The target is the ribosomal protein L7Ae-like protein from Bacillales.

Target sequence: MSYEKVKQAKHLSIGLKQTLKAIEQNLAQEIIIAKDADKRLTSKVIQFGAEKNLIVTYVDSMKQLGKASGIEVGAAAVAILKD

Starting nanobody, numbered sequentially along the chain: EVQLVESGGGLVQAGGSLRLSCAASGFTIRPNQMTWYRQAPGKEREWVAAIFRYDITAYADSVKGRFTISRDNSKNTVYLQMNSLKPEDTAVYYCNVDFLDRGGIRHNYWGQGTQVTVSS

Modelled complex:
Amino acid sequence: MSYEKVKQAKHLSIGLKQTLKAIEQNLAQEIIIAKDADKRLTSKVIQFGAEKNLIVTYVDSMKQLGKASGIEVGAAAVAILKD
Amino acid sequence: EVQLVESGGGLVQAGGSLRLSCAASGFTIRPNQMTWYRQAPGKEREWVAAIFRYDITAYADSVKGRFTISRDNSKNTVYLQMNSLKPEDTAVYYCNVDFLDRGGIRHNYWGQGTQVTVSS
Repeated sequence: MSYEKVKQAKHLSIGLKQTLKAIEQNLAQEIIIAKDADKRLTSKVIQFGAEKNLIVTYVDSMKQLGKASGIEVGAAAVAILKD
Repeated sequence: EVQLVESGGGLVQAGGSLRLSCAASGFTIRPNQMTWYRQAPGKEREWVAAIFRYDITAYADSVKGRFTISRDNSKNTVYLQMNSLKPEDTAVYYCNVDFLDRGGIRHNYWGQGTQVTVSS
């Protein structure tokens, strides 16, 4: 399950900005995007992930993604980083 | 064996339309990410459109409003409807699937491509 994978990840980048940076720096293994996030804000993450041919996985809720990432607010995107 | 077979390419005048198909075998396209890429001669391959879990779609800025990605799960086929075609859309179009299996192994497969040529 994608939330469980986030919870168990050794290293994460949390948030749109940090996720974009992780993609740009070739640090990301997988990108997780919340379905209920604003599509205008997440479009660059999808574009950069697709250009790098990374796995991009949707989950249903910003709230649940934030919780899985260990923060008290919602997250629109997170990157699971390479070991 | 996973196979992706693109079809529907051809020669069309600017302003015209084409519908590309990508027939998948060896896996079920739902709920997997399915993506169209294209590559013009002498240029790097660029992504065009993707369809994700929950049938969420995304498009490159250069094709928004003109192209529509969709899928028919009963035919295990992904489509790219291309309208208002421009000479700049001339390229080989590739279908791609990317997923993790139950054992955590990544599967990234490409079709052979289908040529789209848009004349002035």

All structures described here, and every gain, loss or tie in binding, were computed rather than measured.

## Variant 1: positions 52 and 98

With phenylalanine 52 to methionine in CDR2 and aspartate 98 to asparagine in CDR3, predicted binding resembled that of the baseline, the starting nanobody. Met52 kept the ring's contacts with target Ile46 and Tyr58 but lost Val56. Asn98 gained a hydrogen bond to the backbone of target Asn53, while the binder's Gln33 lost one to target Val56. These changes may have cancelled, and neither replacement was kept.

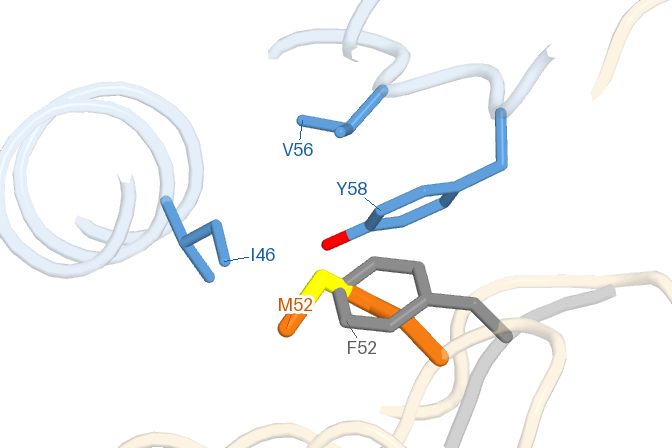
Phenylalanine 52 to methionine, with the old side chain gray, the new one orange and target Ile46, Val56 and Tyr58 blue. Dashes in these pictures mark polar contacts in a single prediction; the discussion ignores those that don't recur across predictions.

## Variant 2: position 54

The tyrosine 54 to leucine variant was predicted to be a much weaker binder than the baseline. The CDR2 tyrosine had lain against target Lys35 and Tyr58, and leucine gave no reliable complex. A flat ring may cover those side chains better than a branched group can.

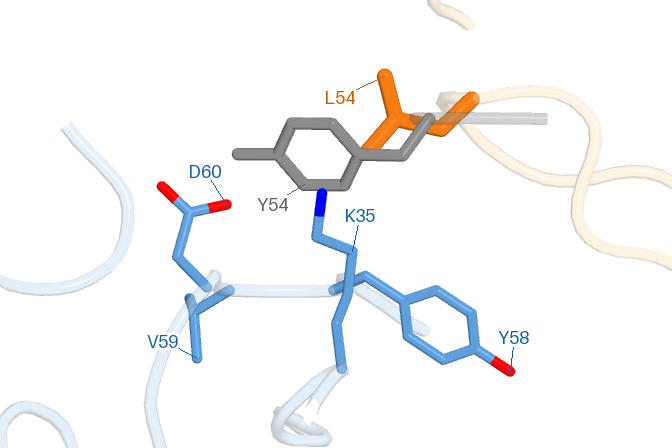
Tyrosine 54 to leucine, near target Lys35 and Tyr58.

## Variant 3: position 106

After arginine 106 to serine, modelled binding fell steeply. This CDR3 arginine had hydrogen-bonded to the backbone of target Asn53 and rested against Ile55 in the same loop. Serine is probably too short to do both, though the variant's placement was uncertain.

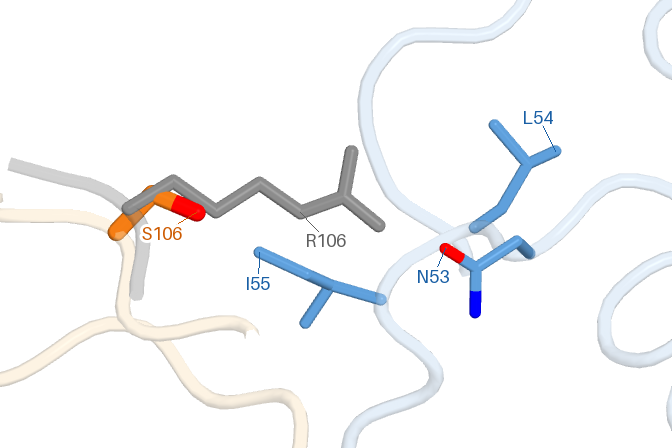
Arginine 106 to serine, overlaid on the baseline pose beside target Asn53, Leu54 and Ile55.

## Variant 4: position 58

The alanine 58 to valine variant appeared, in the model, to bind far less strongly than the baseline. Alanine had touched Ile46 on a target helix, and valine yielded no dependable pose. There may be little room here for extra methyl groups.

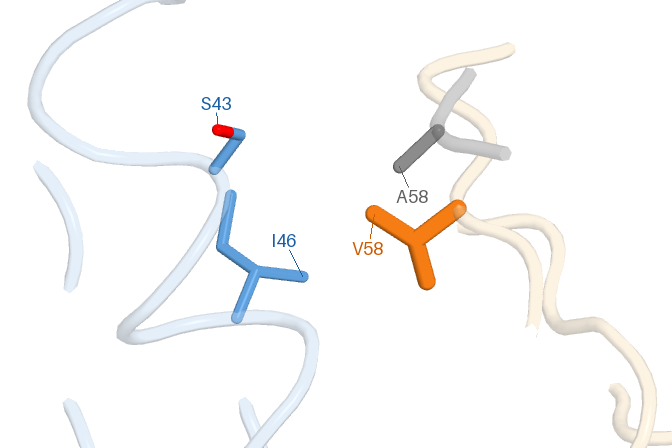
Alanine 58 to valine, near target Ser43 and Ile46.

## Variant 5: positions 52 and 100

The form carrying phenylalanine 52 to leucine and leucine 100 to glycine was expected to grip the target much less tightly. Phe52 had contacted target Ile46, Val56 and Tyr58, and Leu100 in CDR3 had covered target Ile55. No convincing complex emerged. Both replacements removed nonpolar surface, so either could have been responsible.

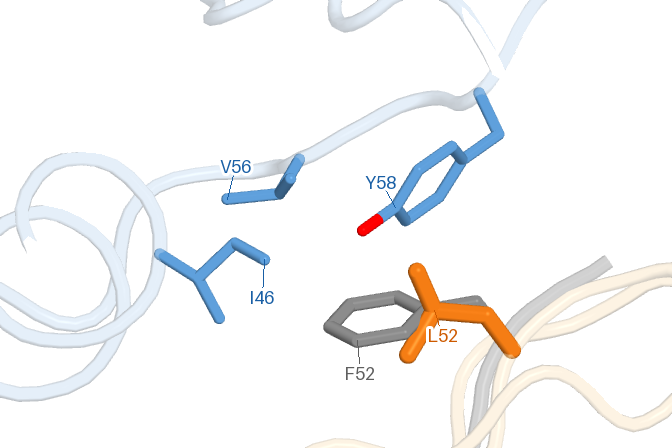
Phenylalanine 52 to leucine, overlaid on the baseline pose beside target Ile46, Val56 and Tyr58.

## Variant 6: position 52

Predicted binding by the phenylalanine 52 to tyrosine variant surpassed that of the baseline. The ring still met target Ile46, Val56 and Tyr58, with no hydrogen bond evident for its hydroxyl. The gains lay elsewhere: the binder's Gln33 bonded to the backbone of target Leu54, and its Tyr54 and Trp110 reached target Val59 and Asn53, respectively. The interface may have settled more snugly. This variant became the baseline.

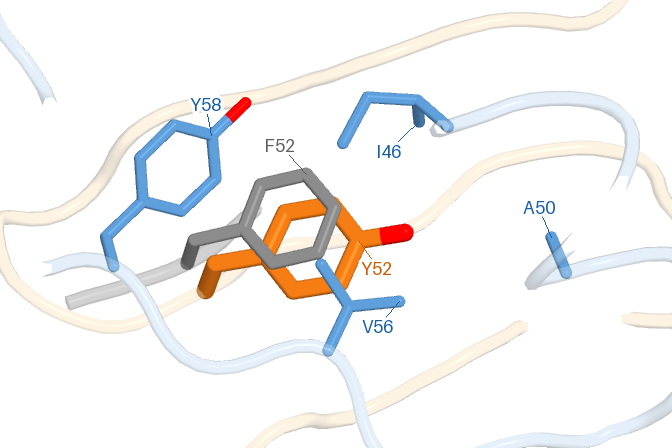
Phenylalanine 52 to tyrosine, among target Ile46, Ala50, Val56 and Tyr58.

## Variant 7: positions 29 and 100

Built with isoleucine 29 to serine and leucine 100 to phenylalanine, this variant was predicted to be the stronger binder. Position 29, in CDR1, made no lasting target contact either way. Phe100 kept leucine's contact with target Ile55 but lost Lys5, and framework Trp47 picked up target Glu51. These contacts did not clearly explain the gain. Both replacements were carried forward.

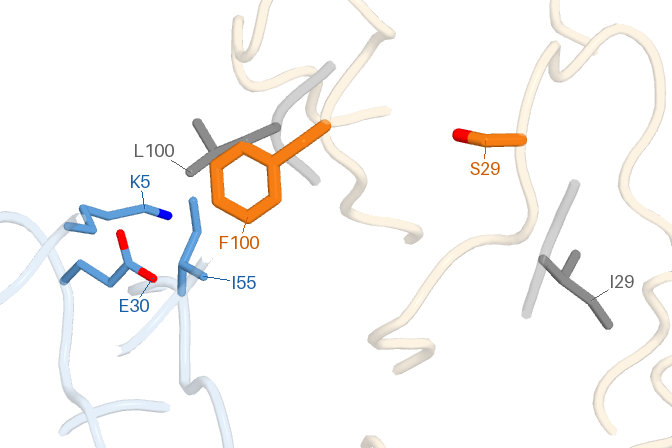
Leucine 100 to phenylalanine and isoleucine 29 to serine, with target Lys5, Glu30 and Ile55.

## Variant 8: positions 52 and 96

After tyrosine 52 to tryptophan and asparagine 96 to serine, computed binding dropped far below the baseline. Tyr52 had fitted against target Ile46, Val56 and Tyr58, whereas Asn96 in CDR3 only grazed target Asn53. The variant could not be placed reliably. An oversized indole is a plausible cause, but it was not tested alone.

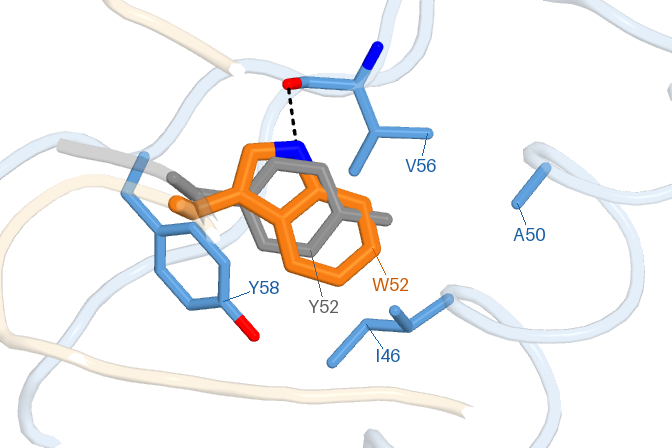
Tyrosine 52 to tryptophan, among target Ile46, Val56 and Tyr58.

## Variant 9: position 56

The isoleucine 56 to phenylalanine variant seemed, by prediction, to bind much more weakly. The CDR2 isoleucine had shared target Lys35 and Tyr58 with the binder's Tyr54. Phenylalanine left the pose unresolved, perhaps because another ring crowded that surface.

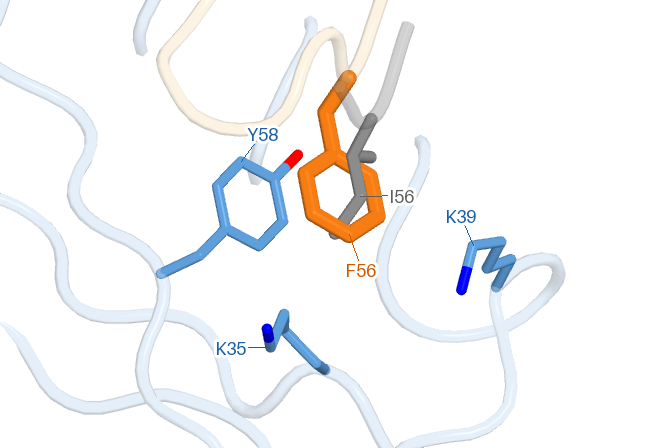
Isoleucine 56 to phenylalanine, near target Lys35, Lys39 and Tyr58.

## Variant 10: positions 54 and 100

With tyrosine 54 to phenylalanine and phenylalanine 100 to threonine, the binder's predicted grip was far looser. Tyr54 had touched target Lys35, Tyr58 and Val59, and Phe100 had covered target Ile55. No trustworthy pose remained, and this variant alone could not separate losing a hydroxyl from losing a whole ring.

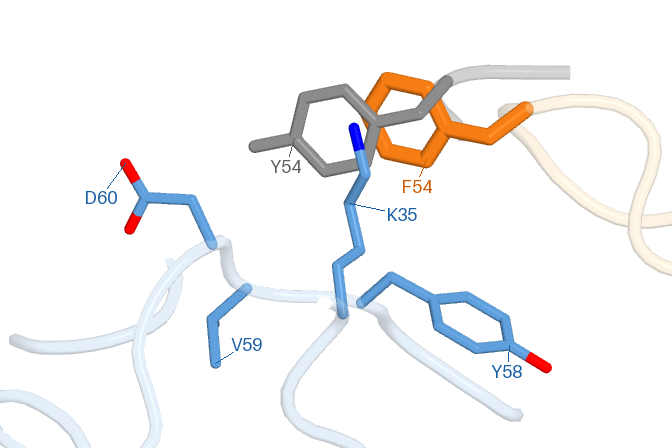
Tyrosine 54 to phenylalanine, near target Lys35, Tyr58 and Val59.

## Variant 11: position 53

Modelled binding by the arginine 53 to leucine variant trailed the baseline by a wide margin. The CDR2 arginine had hydrogen-bonded to the backbone of target Tyr58. Leucine made no persistent contact, and the binder's Tyr54 lost target Val59. This stretch of target strand seemed to need a polar partner.

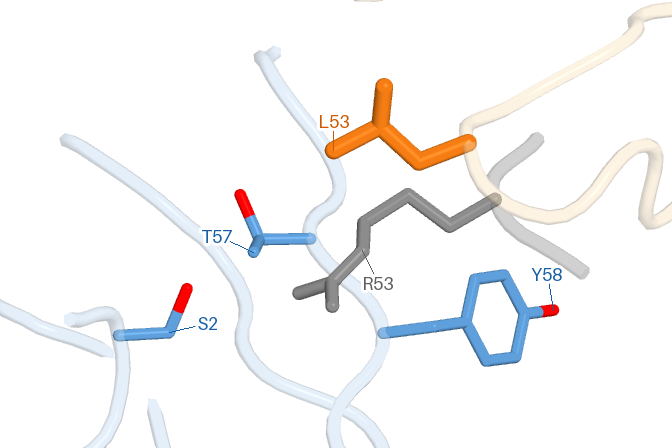
Arginine 53 to leucine, near target Thr57 and Tyr58.

## Variant 12: positions 53 and 100

The variant combining arginine 53 to asparagine with phenylalanine 100 to tyrosine was predicted to be a much stronger binder. The new asparagine kept the backbone bond to target Tyr58 and also nestled against that residue. Tyr100 still covered target Ile55 while touching and hydrogen-bonding to Glu30, whose carboxylate suits a phenolic hydroxyl. Together these apparently outweighed lost contacts with target Glu51 and Val59. The pair became the baseline.

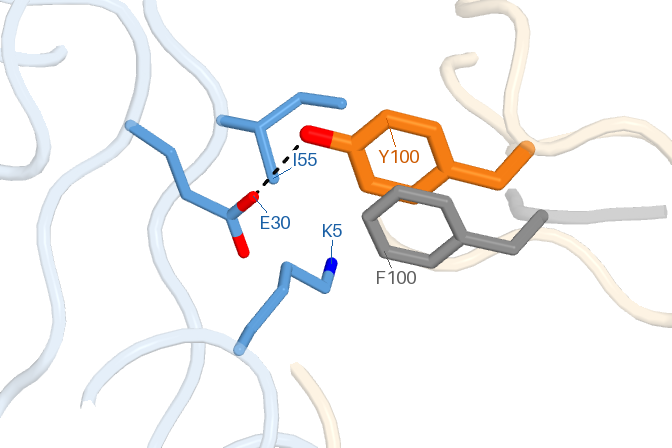
Phenylalanine 100 to tyrosine, near target Lys5, Glu30 and Ile55.

## Variant 13: positions 54 and 102

After tyrosine 54 to phenylalanine and arginine 102 to serine, computed binding stayed about level. Phe54 preserved the packing against target Lys35 and Tyr58, and position 102 in CDR3 had no stable contact before or after. The hydroxyl thus looked dispensable, which cast suspicion on Thr100 in variant 10. The baseline was unchanged.

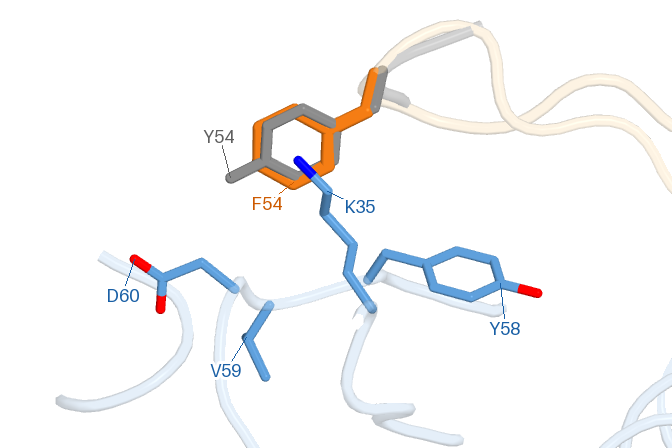
Tyrosine 54 to phenylalanine, beside target Lys35 and Tyr58.

## Variant 14: position 106

The arginine 106 to tyrosine variant appeared, computationally, to bind far less strongly. The binder adopted a different pose, with Tyr106 against target Lys17 and arginine's contacts with target Asn53 and Ile55 gone. Taken with the serine result, this suggested a need for arginine's long, flexible reach and hydrogen-bond donors.

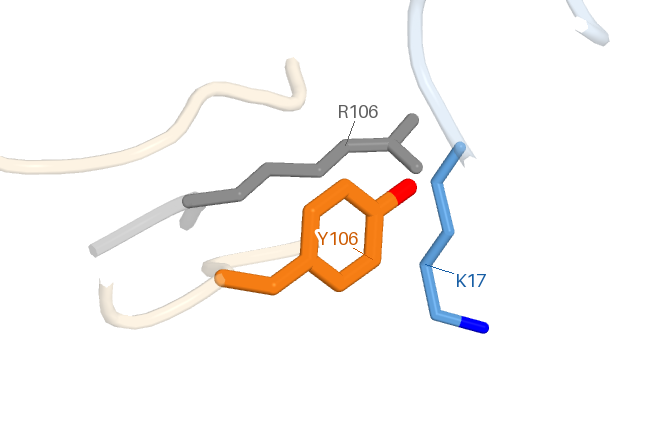
Arginine 106 to tyrosine near target Lys17, with the baseline binder overlaid on the variant's pose.

## Variant 15: positions 53 and 54

The form with asparagine 53 to serine and tyrosine 54 to glutamine was expected to grip less tightly. Ser53 made none of asparagine's contacts with target Tyr58. Gln54 touched and hydrogen-bonded to target Lys35, but also let go of Tyr58. The new bond apparently could not repay those losses.

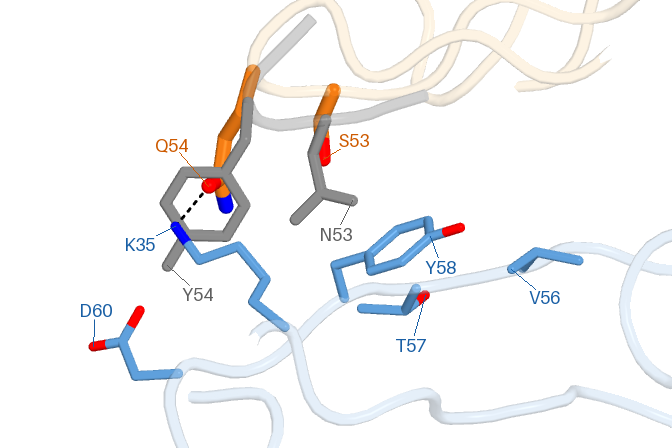
Tyrosine 54 to glutamine and asparagine 53 to serine, near target Lys35 and Tyr58.

## Variant 16: positions 56 and 100

With isoleucine 56 to tyrosine and tyrosine 100 to serine, predicted binding fell well short of the baseline. Tyr56 retained contact with target Lys35 and Tyr58, while Ser100 lost both target Glu30 and Ile55. That loss offered the visible explanation, although a ring at 56 had already fared poorly alone.

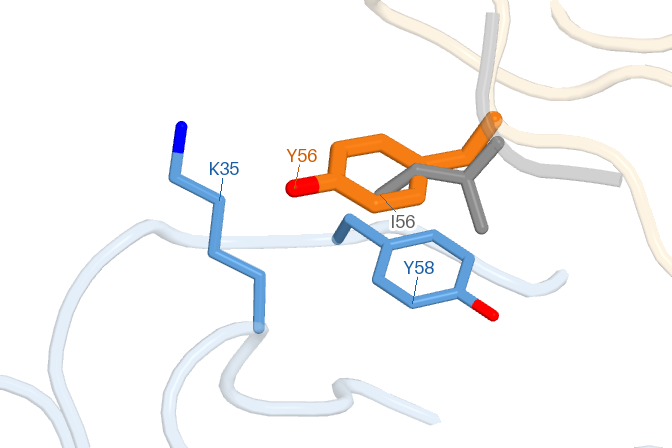
Isoleucine 56 to tyrosine, beside target Lys35 and Tyr58.

## Variant 17: positions 52 and 53

The variant built with tyrosine 52 to valine and asparagine 53 to glycine was modelled as a far weaker binder. Val52 reached target Ile46 and Val56 but not Tyr58, which Gly53 merely brushed, without a hydrogen bond. The binder's Gln33 also lost target Leu54 and Ile55. New contacts, including a salt bridge from binder Asp55 to target Lys35, evidently did not compensate.

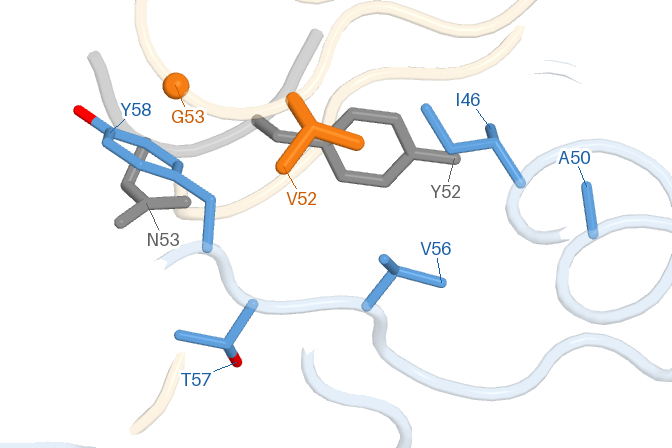
Tyrosine 52 to valine and asparagine 53 to glycine, near target Ile46, Val56 and Tyr58.

## Variant 18: positions 52 and 53

After tyrosine 52 to phenylalanine and asparagine 53 to arginine, both reversions, predicted binding declined sharply. Phe52 kept tyrosine's partners. Arg53 kept the backbone bond to target Tyr58 but not the packing, and the binder's Trp47 exchanged target Ile46 for Glu51. These modest differences did not fully explain so large a drop, but Tyr100 was evidently insufficient to sustain the earlier gains.

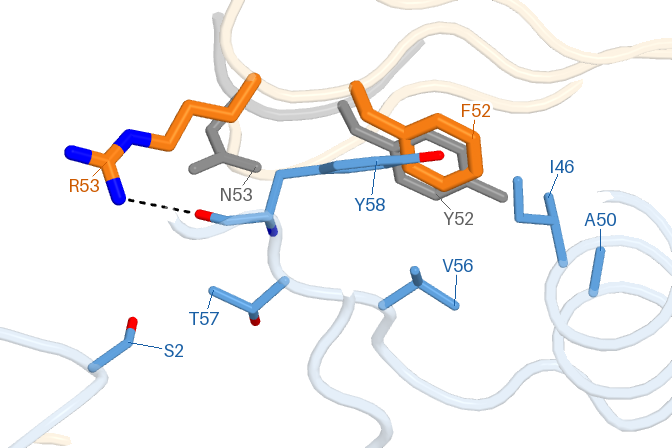
Tyrosine 52 to phenylalanine and asparagine 53 to arginine, near target Ile46, Val56 and Tyr58.

## What the target wants

The best design was variant 12, predicted to bind far better than the starting nanobody. It carried Ser29, Tyr52, Asn53 and Tyr100.

Final sequence: EVQLVESGGGLVQAGGSLRLSCAASGFTSRPNQMTWYRQAPGKEREWVAAIYNYDITAYADSVKGRFTISRDNSKNTVYLQMNSLKPEDTAVYYCNVDFYDRGGIRHNYWGQGTQVTVSS

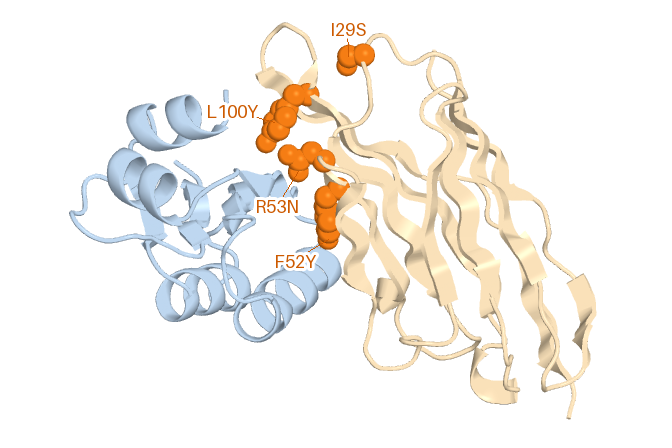
The final complex, with the target pale blue, the binder pale orange and side chains that differ from the start as orange spheres.

The predictions favor a close CDR2 fit around target Tyr58. That means tyrosine at binder position 52, also spanning target Ile46 and Val56, and asparagine at 53, bonding to the strand backbone. Beside target Lys35, they favor tyrosine or phenylalanine at 54 and isoleucine at 56, while alanine suits 58.

In CDR3, they favor tyrosine at 100, bridging target Ile55 and Glu30, and arginine at 106, holding the target's Asn53 loop. The binder's Gln33, Tyr37, Trp47, Asn96 and Asn108 also supported the final interface, though none was varied alone.

The predictions argue against extra bulk at 56 or 58, losing the ring at 54, leucine at 53 and replacing Arg106. Small residues at 52, 53 or 100, and tryptophan at 52, also looked unfavorable, but were only tested alongside other replacements.